The starting design is a nanobody that sits against a putative eukaryotic glutaredoxin, covering a helix near the target's N-terminus and the neighboring loops.

Target sequence: MSVKSFVDNEIATNKVVLFGKSYCPHCKKAKEAFASIDVTPKVIELDEREDCSDIQDYLGQLTGARSVPRVFVNGKFIGGGDDTVAKVKSGEFKTLVQA

Starting nanobody: QVKLEESGGGLVQAGGSLRLSCAASGRTSSIAVLGWFRQTPGKERELVAAIIILADLTHYADSVKGRFTISRDNAKSTVYLQMNSLKPEDTAVYYCAARLFTSDDFYWGPGTQVTVSS

Here is the predicted structure of the unmutated complex.
């Protein structure tokens, strides 16, 4: 499966997707924010994959940055770690998933 | 909710074409993802093609890229799958599927059989 097909498939088939790395503090904070509102994202740990760099390249094309996390809701990129935490704290994230 | 009904399946020879249609009714304005899955006996359903509404993205499985085209008629709440250069490996039950912004799961049509003979 090509990198584009893999990423687009995950975004299409899962309401909330987090592309991250298992050691990343920003990814941990985003996951904890989701847990606080009882949302369980589909988590893709890029550091555990052989195609990590290729996936980051494609996410860079899609979102404007290769950094992690890259978070998607209903197919739309909503931000990295800080953006995600802010949206959860403000209540905006609940609106996005309940639109 | 959303109700999906497929049509256009059938028997076709390898190299041939079919066009699948899916009529959607109900809360169609709330659809986040609309697409086609397929399933062969003993295997899980696989995503074939999808329109991801907010991303303005069209996705295809690698096995069908260049041969299948997904399209949509918003006025009729209908999604299509144009299937060209069909292969015996494309034989499956094809399901129209939609996921709403408010739902974690897909709504499914009853499925339509596509059989590609050599």
């Amino acid at each position: 499966m090509s990198v584009k097909s893999f990423v687009d498939n995950e975004i299409a088939t899962n309401k909330v997707v987090l592309f991250g790395k298992s050691y990343c503090p920003h990814c941990k904070k985003a996951k904890e924010a989701f847990a606080s509102i009882d949302v369980t994202p589909k988590v893709i740990e890029l550091d555990e994959r052989e195609d990590c760099s290729d996936i980051q390249d494609y996410l860079g094309q899609l979102t404007g940055a290769r950094s992690v996390p890259r978070v998607f809701v209903n197919g739309k990129f909503i931000g990295g770690g800080d953006d995600t935490v802010a949206k959860v704290k403000s209540g905006e994230f609940k609106t996005l998933v309940q639109a | 909710q959303v109700k999906l009904e497929e049509s256009g399946g059938g028997l076709v020879q390898a190299g041939g074409s079919l066009r699948l249609s899916c009529a959607a009714s109900g809360r169609t304005s709330s659809i986040a993802v609309l697409g086609w899955f397929r399933q062969t006996p003993g295997k899980e359903r696989e995503l074939v093609a999808a329109i991801i509404i907010l991303a303005d993205l069209t996705h295809y499985a690698d096995s069908v890229k260049g041969r299948f085209t997904i399209s949509r008629d918003n006025a009729k709440s209908t999604v299509y799958l144009q299937m060209n250069s069909l292969k015996p490996e494309d034989t499956a039950v094809y399901y129209c599927a939609a996921r709403l912004f408010t739902s974690d799961d897909f709504y499914w049509g009853p499925g339509t059989q596509v059989t590609v003979s050599s």

Residues are numbered sequentially along each chain, without an antibody numbering scheme. All structures and binding outcomes here are computed predictions, not measurements.

The nanobody's CDR2 and nearby framework lie along the target helix from Ser5 to Thr13, and CDR2 also reaches the target's Gly75 and Lys76. CDR1 touches the target's Ala12 and Asn74, while CDR3 gathers around its Lys15. Each mutant is made from, and compared with, the best design so far, called the baseline.

## Mutant 1: Leu54Val

Problem: Leu54 in the binder's CDR2 packs against Lys76, on a target strand. What does Leu54Val do?

Solution: The mutant ranks far lower, and the baseline stays. No reliable binding pose emerges. Valine is shorter and branches near the backbone, so it may fail to reach the lysine's hydrocarbon stem.

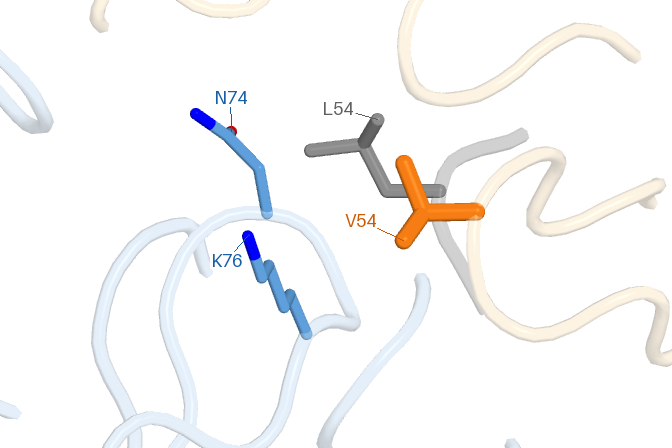
Leu54Val near Asn74 and Lys76, with the old side chain in gray, the new one in orange and target residues in blue. Dashes in these pictures mark polar contacts in a single prediction; the text follows the consensus of the predictions, so the two can differ.

## Mutant 2: Leu57Ile

Problem: The binder's Leu57, in CDR2, only grazes the target's Asp8 and Leu62. Does Leu57Ile matter?

Solution: Predicted binding is essentially unchanged, so leucine stays. Isoleucine packs against Asp8, but a nonpolar contact with a charged residue probably offers little.

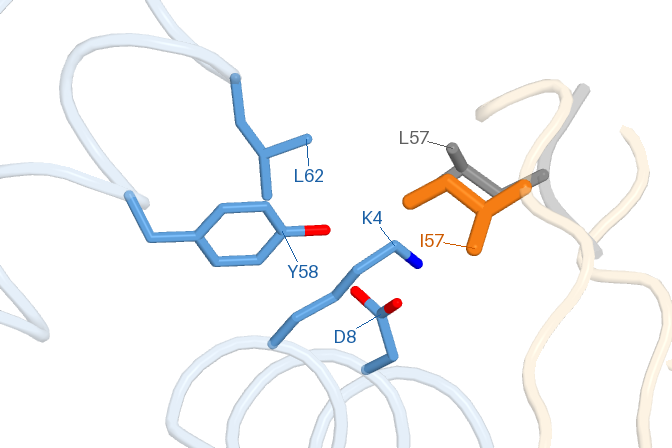
Leu57Ile with the target's Lys4, Asp8, Tyr58 and Leu62.

## Mutant 3: Ser103Glu

Problem: Ser103 in the binder's CDR3 brushes the target's Lys15. How does Ser103Glu fare?

Solution: It ranks about level with the baseline and is not kept. Glu103 hydrogen-bonds to Lys15 through its backbone, but forms no salt bridge, so the added charge appears to go unused.

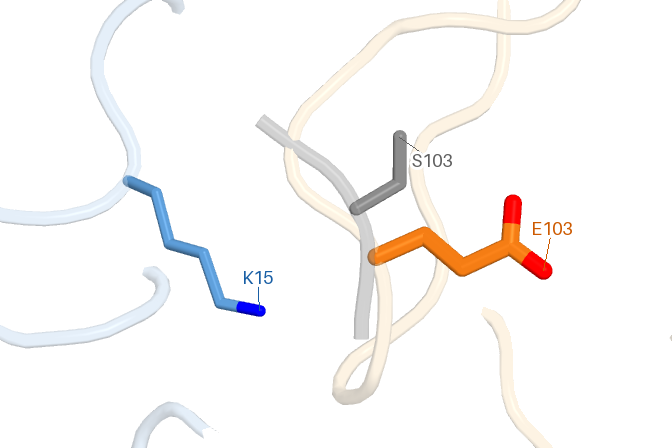
Ser103Glu beside the target's Lys15.

## Mutant 4: Ala55Met

Problem: The binder's Ala55, in CDR2, lightly touches Gly75 in a target loop. What follows from Ala55Met?

Solution: Predicted binding is much weaker, and alanine stays. The nanobody has no dependable placement. Glycine lets a partner approach the backbone closely, which may leave no room for methionine.

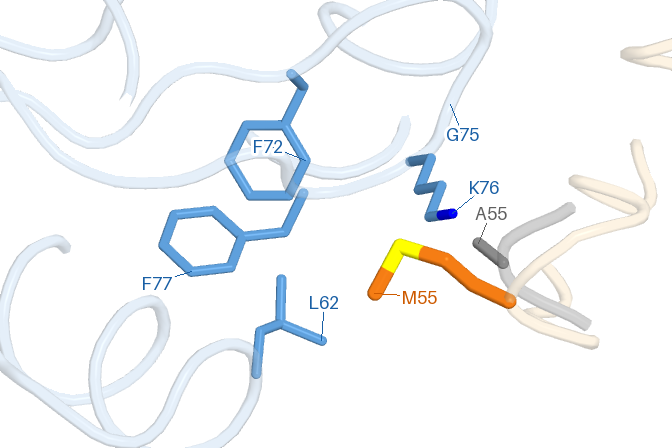
Ala55Met with the target's Leu62, Phe72, Gly75, Lys76 and Phe77.

## Mutant 5: Ile52Leu

Problem: Ile52 in the binder's CDR2 rests on the target's Ile11, Ala12 and Gly75. What is the effect of Ile52Leu?

Solution: The substitution is predicted to destabilize the complex severely and is dropped. The pose becomes uncertain. Leucine has the same size but branches farther out, suggesting that this nonpolar patch selects for shape.

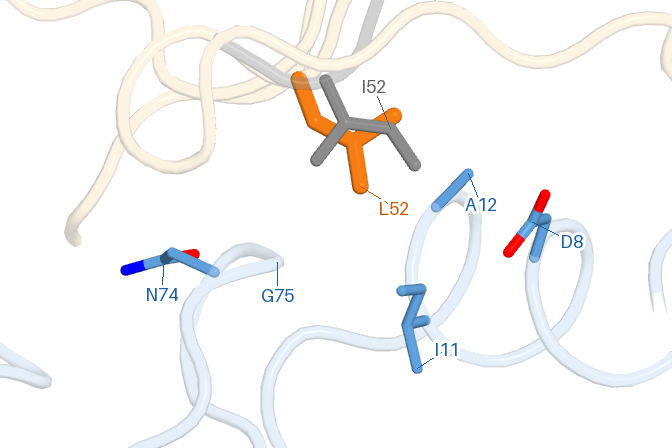
Ile52Leu among the target's Asp8, Ile11, Ala12, Asn74 and Gly75.

## Mutant 6: Ala55Gln

Problem: Ala55Gln puts a polar amide where the binder's alanine skims the target's Gly75. How does it rank?

Solution: It ranks far lower and is discarded, with no trustworthy pose. Polar glutamine and nonpolar methionine fare alike, which points to size as the likely difficulty.

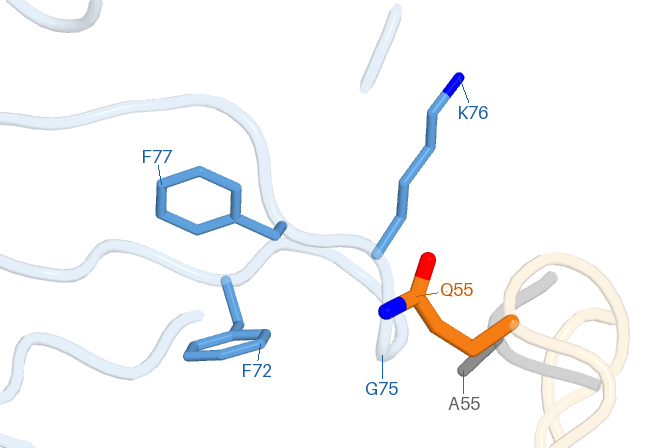
Ala55Gln with the target's Phe72, Gly75, Lys76 and Phe77.

## Mutant 7: Arg99Asp

Problem: Arg99 in the binder's CDR3 hydrogen-bonds to the backbone of the target's Ala12 and lies against Lys15. What does the charge reversal Arg99Asp do?

Solution: The modelled interaction gets much weaker, so arginine stays. No clear binding arrangement remains. Although aspartate might seem to suit a lysine, it is short and cannot donate arginine's hydrogen bond to a backbone carbonyl near the helix end.

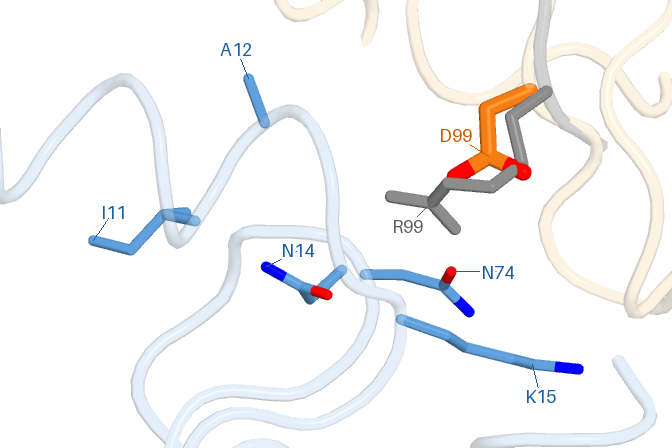
Arg99Asp, laid onto the baseline pose, with the target's Ile11, Ala12, Asn14, Lys15 and Asn74.

## Mutant 8: Ile52Val

Problem: Ile52Val removes one carbon from the binder's contact with the target's Ile11, Ala12 and Gly75. What happens?

Solution: This is expected to hurt badly and is not kept. The complex cannot be placed reliably. Valine preserves isoleucine's branching, so the missing carbon may be needed to fill the patch.

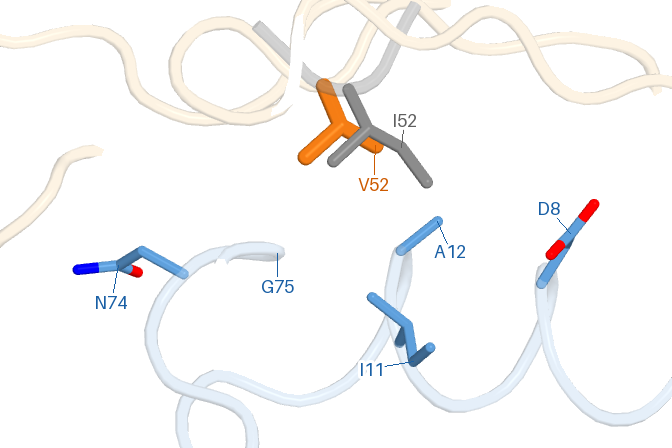
Ile52Val among the target's Asp8, Ile11, Ala12, Asn74 and Gly75.

## Mutant 9: Ile52Glu

Problem: Ile52Glu brings a charge to the binder position facing the target's Ile11, Ala12 and Gly75. What is predicted?

Solution: Predicted binding is far weaker, and isoleucine remains. Again the pose is unresolved. Burying a carboxylate against nonpolar residues, close to the target's Asp8, is probably costly.

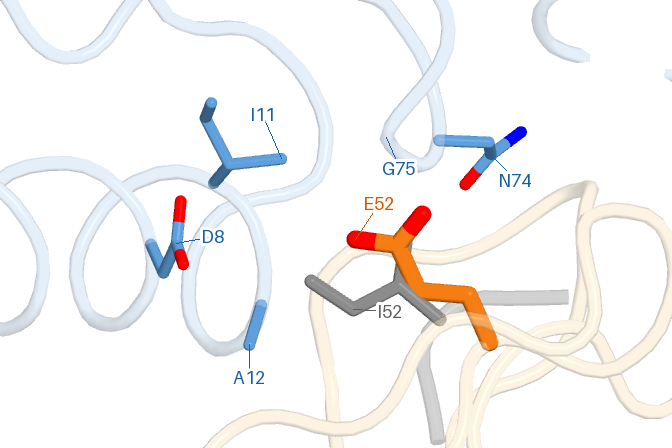
Ile52Glu, laid onto the baseline pose, with the target's Asp8, Ile11, Ala12, Asn74 and Gly75.

## Mutant 10: Asp104Trp

Problem: Asp104 in the binder's CDR3 forms a salt bridge with the target's Lys15. How does Asp104Trp compare?

Solution: The mutant ranks higher and becomes the baseline. Trp104 packs against the target's Lys15, Val16, Val39 and Val97 and hydrogen-bonds to the Val97 backbone. This broad, largely nonpolar contact seems to outweigh losing both the salt bridge and the binder's Phe101 packing on the target's Asn74.

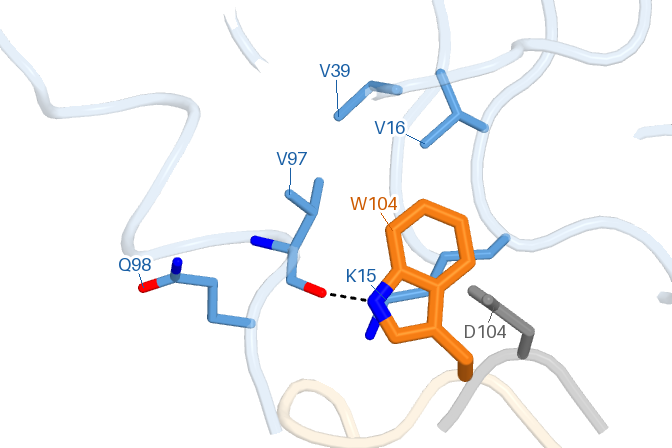
Asp104Trp with the target's Lys15, Val16, Val39, Val97 and Gln98.

## Mutant 11: Phe101Glu

Problem: The binder's Phe101, in CDR3, now holds the target's Lys15 and Asn74 through its own backbone hydrogen bonds. What does Phe101Glu do?

Solution: The modelled interaction gets stronger, and Glu101 joins Trp104 in the baseline. The backbone bonds persist. Trp104 shifts from the target's Val97 to Leu96, packing on it and bonding to its backbone, while the binder's Arg99 lies near the like-charged Lys15. Glutamate may offset that positive charge or suit an exposed position better than an idle ring, though no new salt bridge appears.

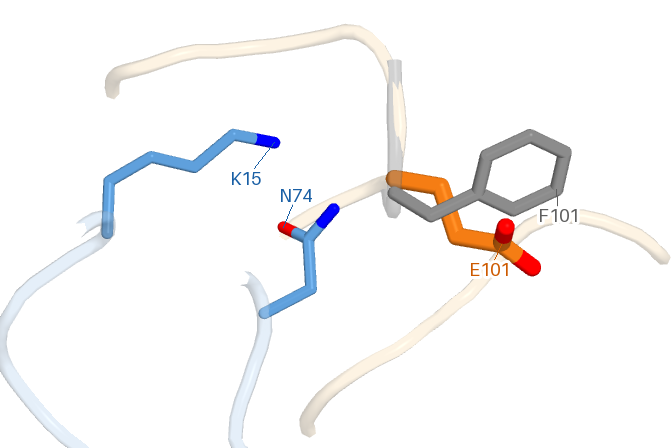
Phe101Glu with the target's Lys15 and Asn74.

## Mutant 12: Ser103Tyr

Problem: In this baseline, the binder's Ser103 bonds through its backbone to the target's Lys15. What comes of Ser103Tyr?

Solution: It ranks far lower, so serine stays. The backbone bond survives and Trp104 gains packing on the target's Gln98, but loses its bond to Leu96. The binder's Val33 and Tyr60 also lose their contacts with the target's Ala12 and Ser5, respectively. Since glutamate was tolerated earlier, the bulky ring may be what displaces the nanobody.

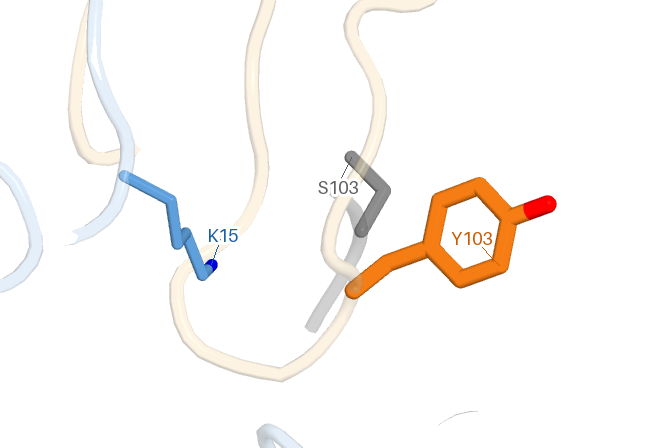
Ser103Tyr beside the target's Lys15.

## Mutant 13: Phe106Leu

Problem: Phe106 in the binder's CDR3 leans on Thr13 at the end of the target helix. What is the result of Phe106Leu?

Solution: Predicted binding is much weaker, and phenylalanine is retained. Leu106 makes no lasting contact with the target, probably because it lacks the ring's reach. Arg99 no longer sits as near the target's Lys15, but any relief from repulsion does not compensate.

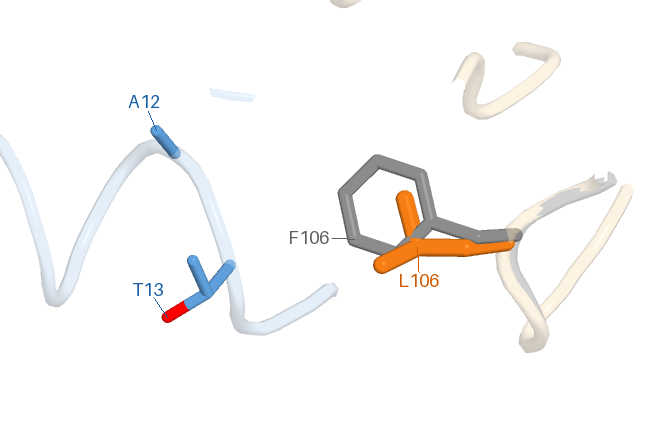
Phe106Leu with the target's Ala12 and Thr13.

## Mutant 14: Ile52Thr

Problem: Ile52Thr places a hydroxyl where the binder meets the target's Ile11, Ala12 and Gly75. How does it fare?

Solution: It is predicted to destabilize the complex greatly and is set aside. No convincing pose is found. Threonine is valine-sized and more polar, so it probably fills the patch no better.

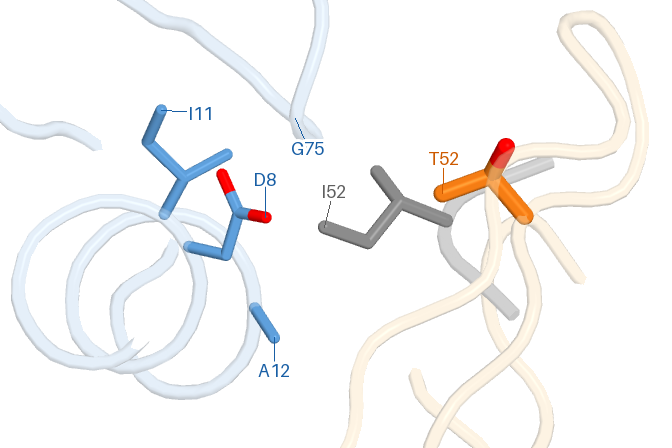
Ile52Thr, laid onto the baseline pose, with the target's Asp8, Ile11, Ala12 and Gly75.

## Mutant 15: Leu54Tyr

Problem: The binder's Leu54 still lies against the target's Lys76. What does Leu54Tyr do?

Solution: The substitution is expected to help and is carried into the baseline. Tyr54 keeps the Lys76 contact, and the binder's Ile52 gains packing on the target's Asp8. An aromatic face suits both a lysine's stem and its positive charge, which may seat CDR2 more snugly.

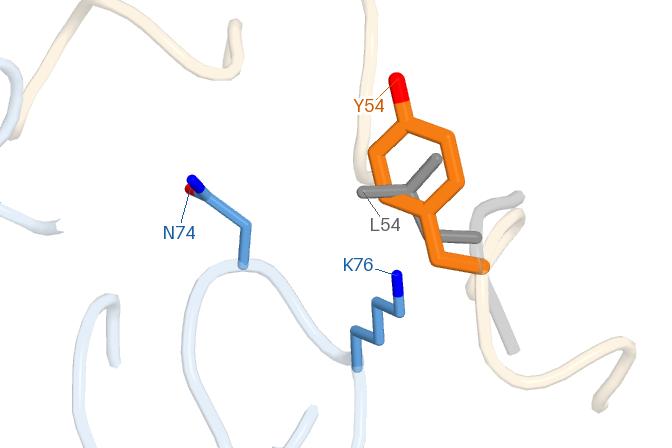
Leu54Tyr with the target's Asn74 and Lys76.

## Mutant 16: Tyr54Arg

Problem: The binder's Tyr54 now covers the target's Lys76. How does Tyr54Arg compare?

Solution: The modelled interaction gets far weaker, so tyrosine stays. Arg54 still packs on Lys76, but Ile52 loses the target's Asp8. Arginine has the reach that valine lacked, yet its positive charge probably repels the lysine.

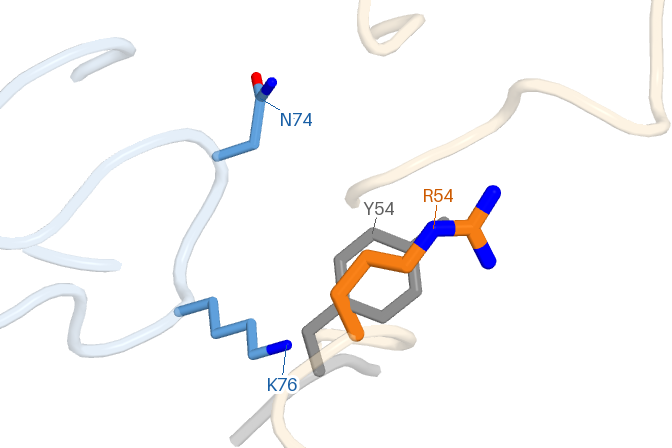
Tyr54Arg with the target's Asn74 and Lys76.

## Mutant 17: Ala50Ser

Problem: Ala50 in the binder's CDR2 makes only slight contact with the target's Ala12. What follows from Ala50Ser?

Solution: The mutant ranks far lower, and alanine stays. Ser50 still only grazes Ala12. The binder's His59 gains a hydrogen bond to the target's Asp8, but Val33 loses Ala12, and Ile52 loses Asp8 and Ile11. The hydroxyl may disturb the nonpolar packing around it.

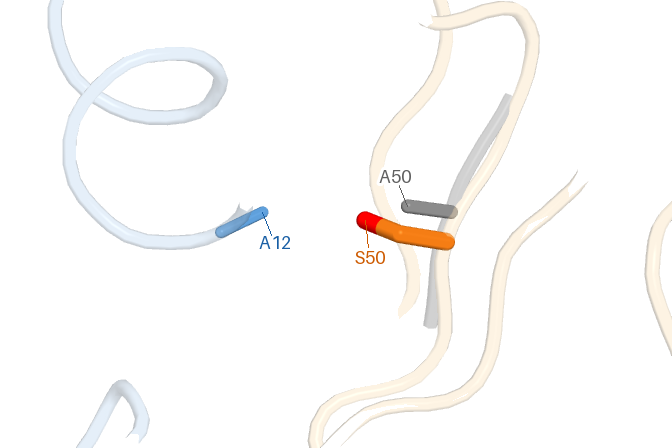
Ala50Ser beside the target's Ala12.

## The final design

The best design carries Leu54Tyr/Phe101Glu/Asp104Trp. It ranks far higher than the start, and its interface is predicted with confidence.

Final nanobody: QVKLEESGGGLVQAGGSLRLSCAASGRTSSIAVLGWFRQTPGKERELVAAIIIYADLTHYADSVKGRFTISRDNAKSTVYLQMNSLKPEDTAVYYCAARLETSWDFYWGPGTQVTVSS

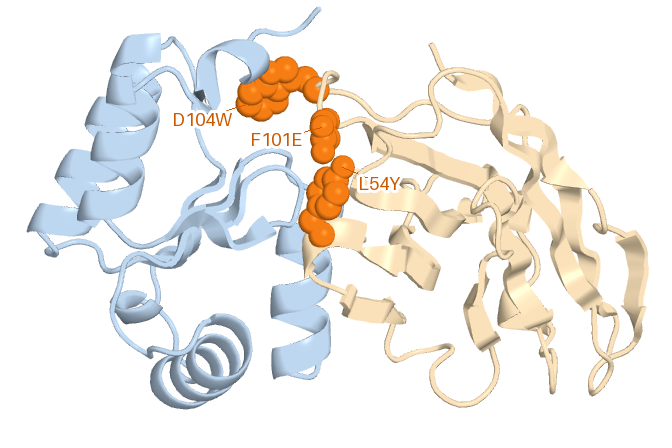
The final complex, with the target in pale blue, the binder in pale orange and the side chains that differ from the start as orange spheres.

## What this target wants from a binder

Against the target's Ile11, Ala12 and Gly75, the predictions favor isoleucine at binder position 52, where changes of shape, size and polarity all rank far lower. They also favor alanine at 50 and 55, and an aromatic ring at 54 against the target's Lys76.

In CDR3, they favor Arg99 bonding to the target backbone from Ala12 to Asn14, Phe106 on the target's Thr13, and Trp104 across its Lys15, Val16, Val39 and Leu96. The binder's backbone at 100, 101 and 103 holds Lys15, with glutamate preferred to phenylalanine at 101 and serine sufficient at 103. The binder's Phe37, Leu47, His59, Tyr60 and Asp62 line the target's N-terminal stretch and helix, but no substitution tests them.

The predictions argue against long side chains at 55, a hydroxyl at 50, a short or positive residue at 54, aspartate at 99, a bulky ring at 103 and leucine in place of the ring at 106.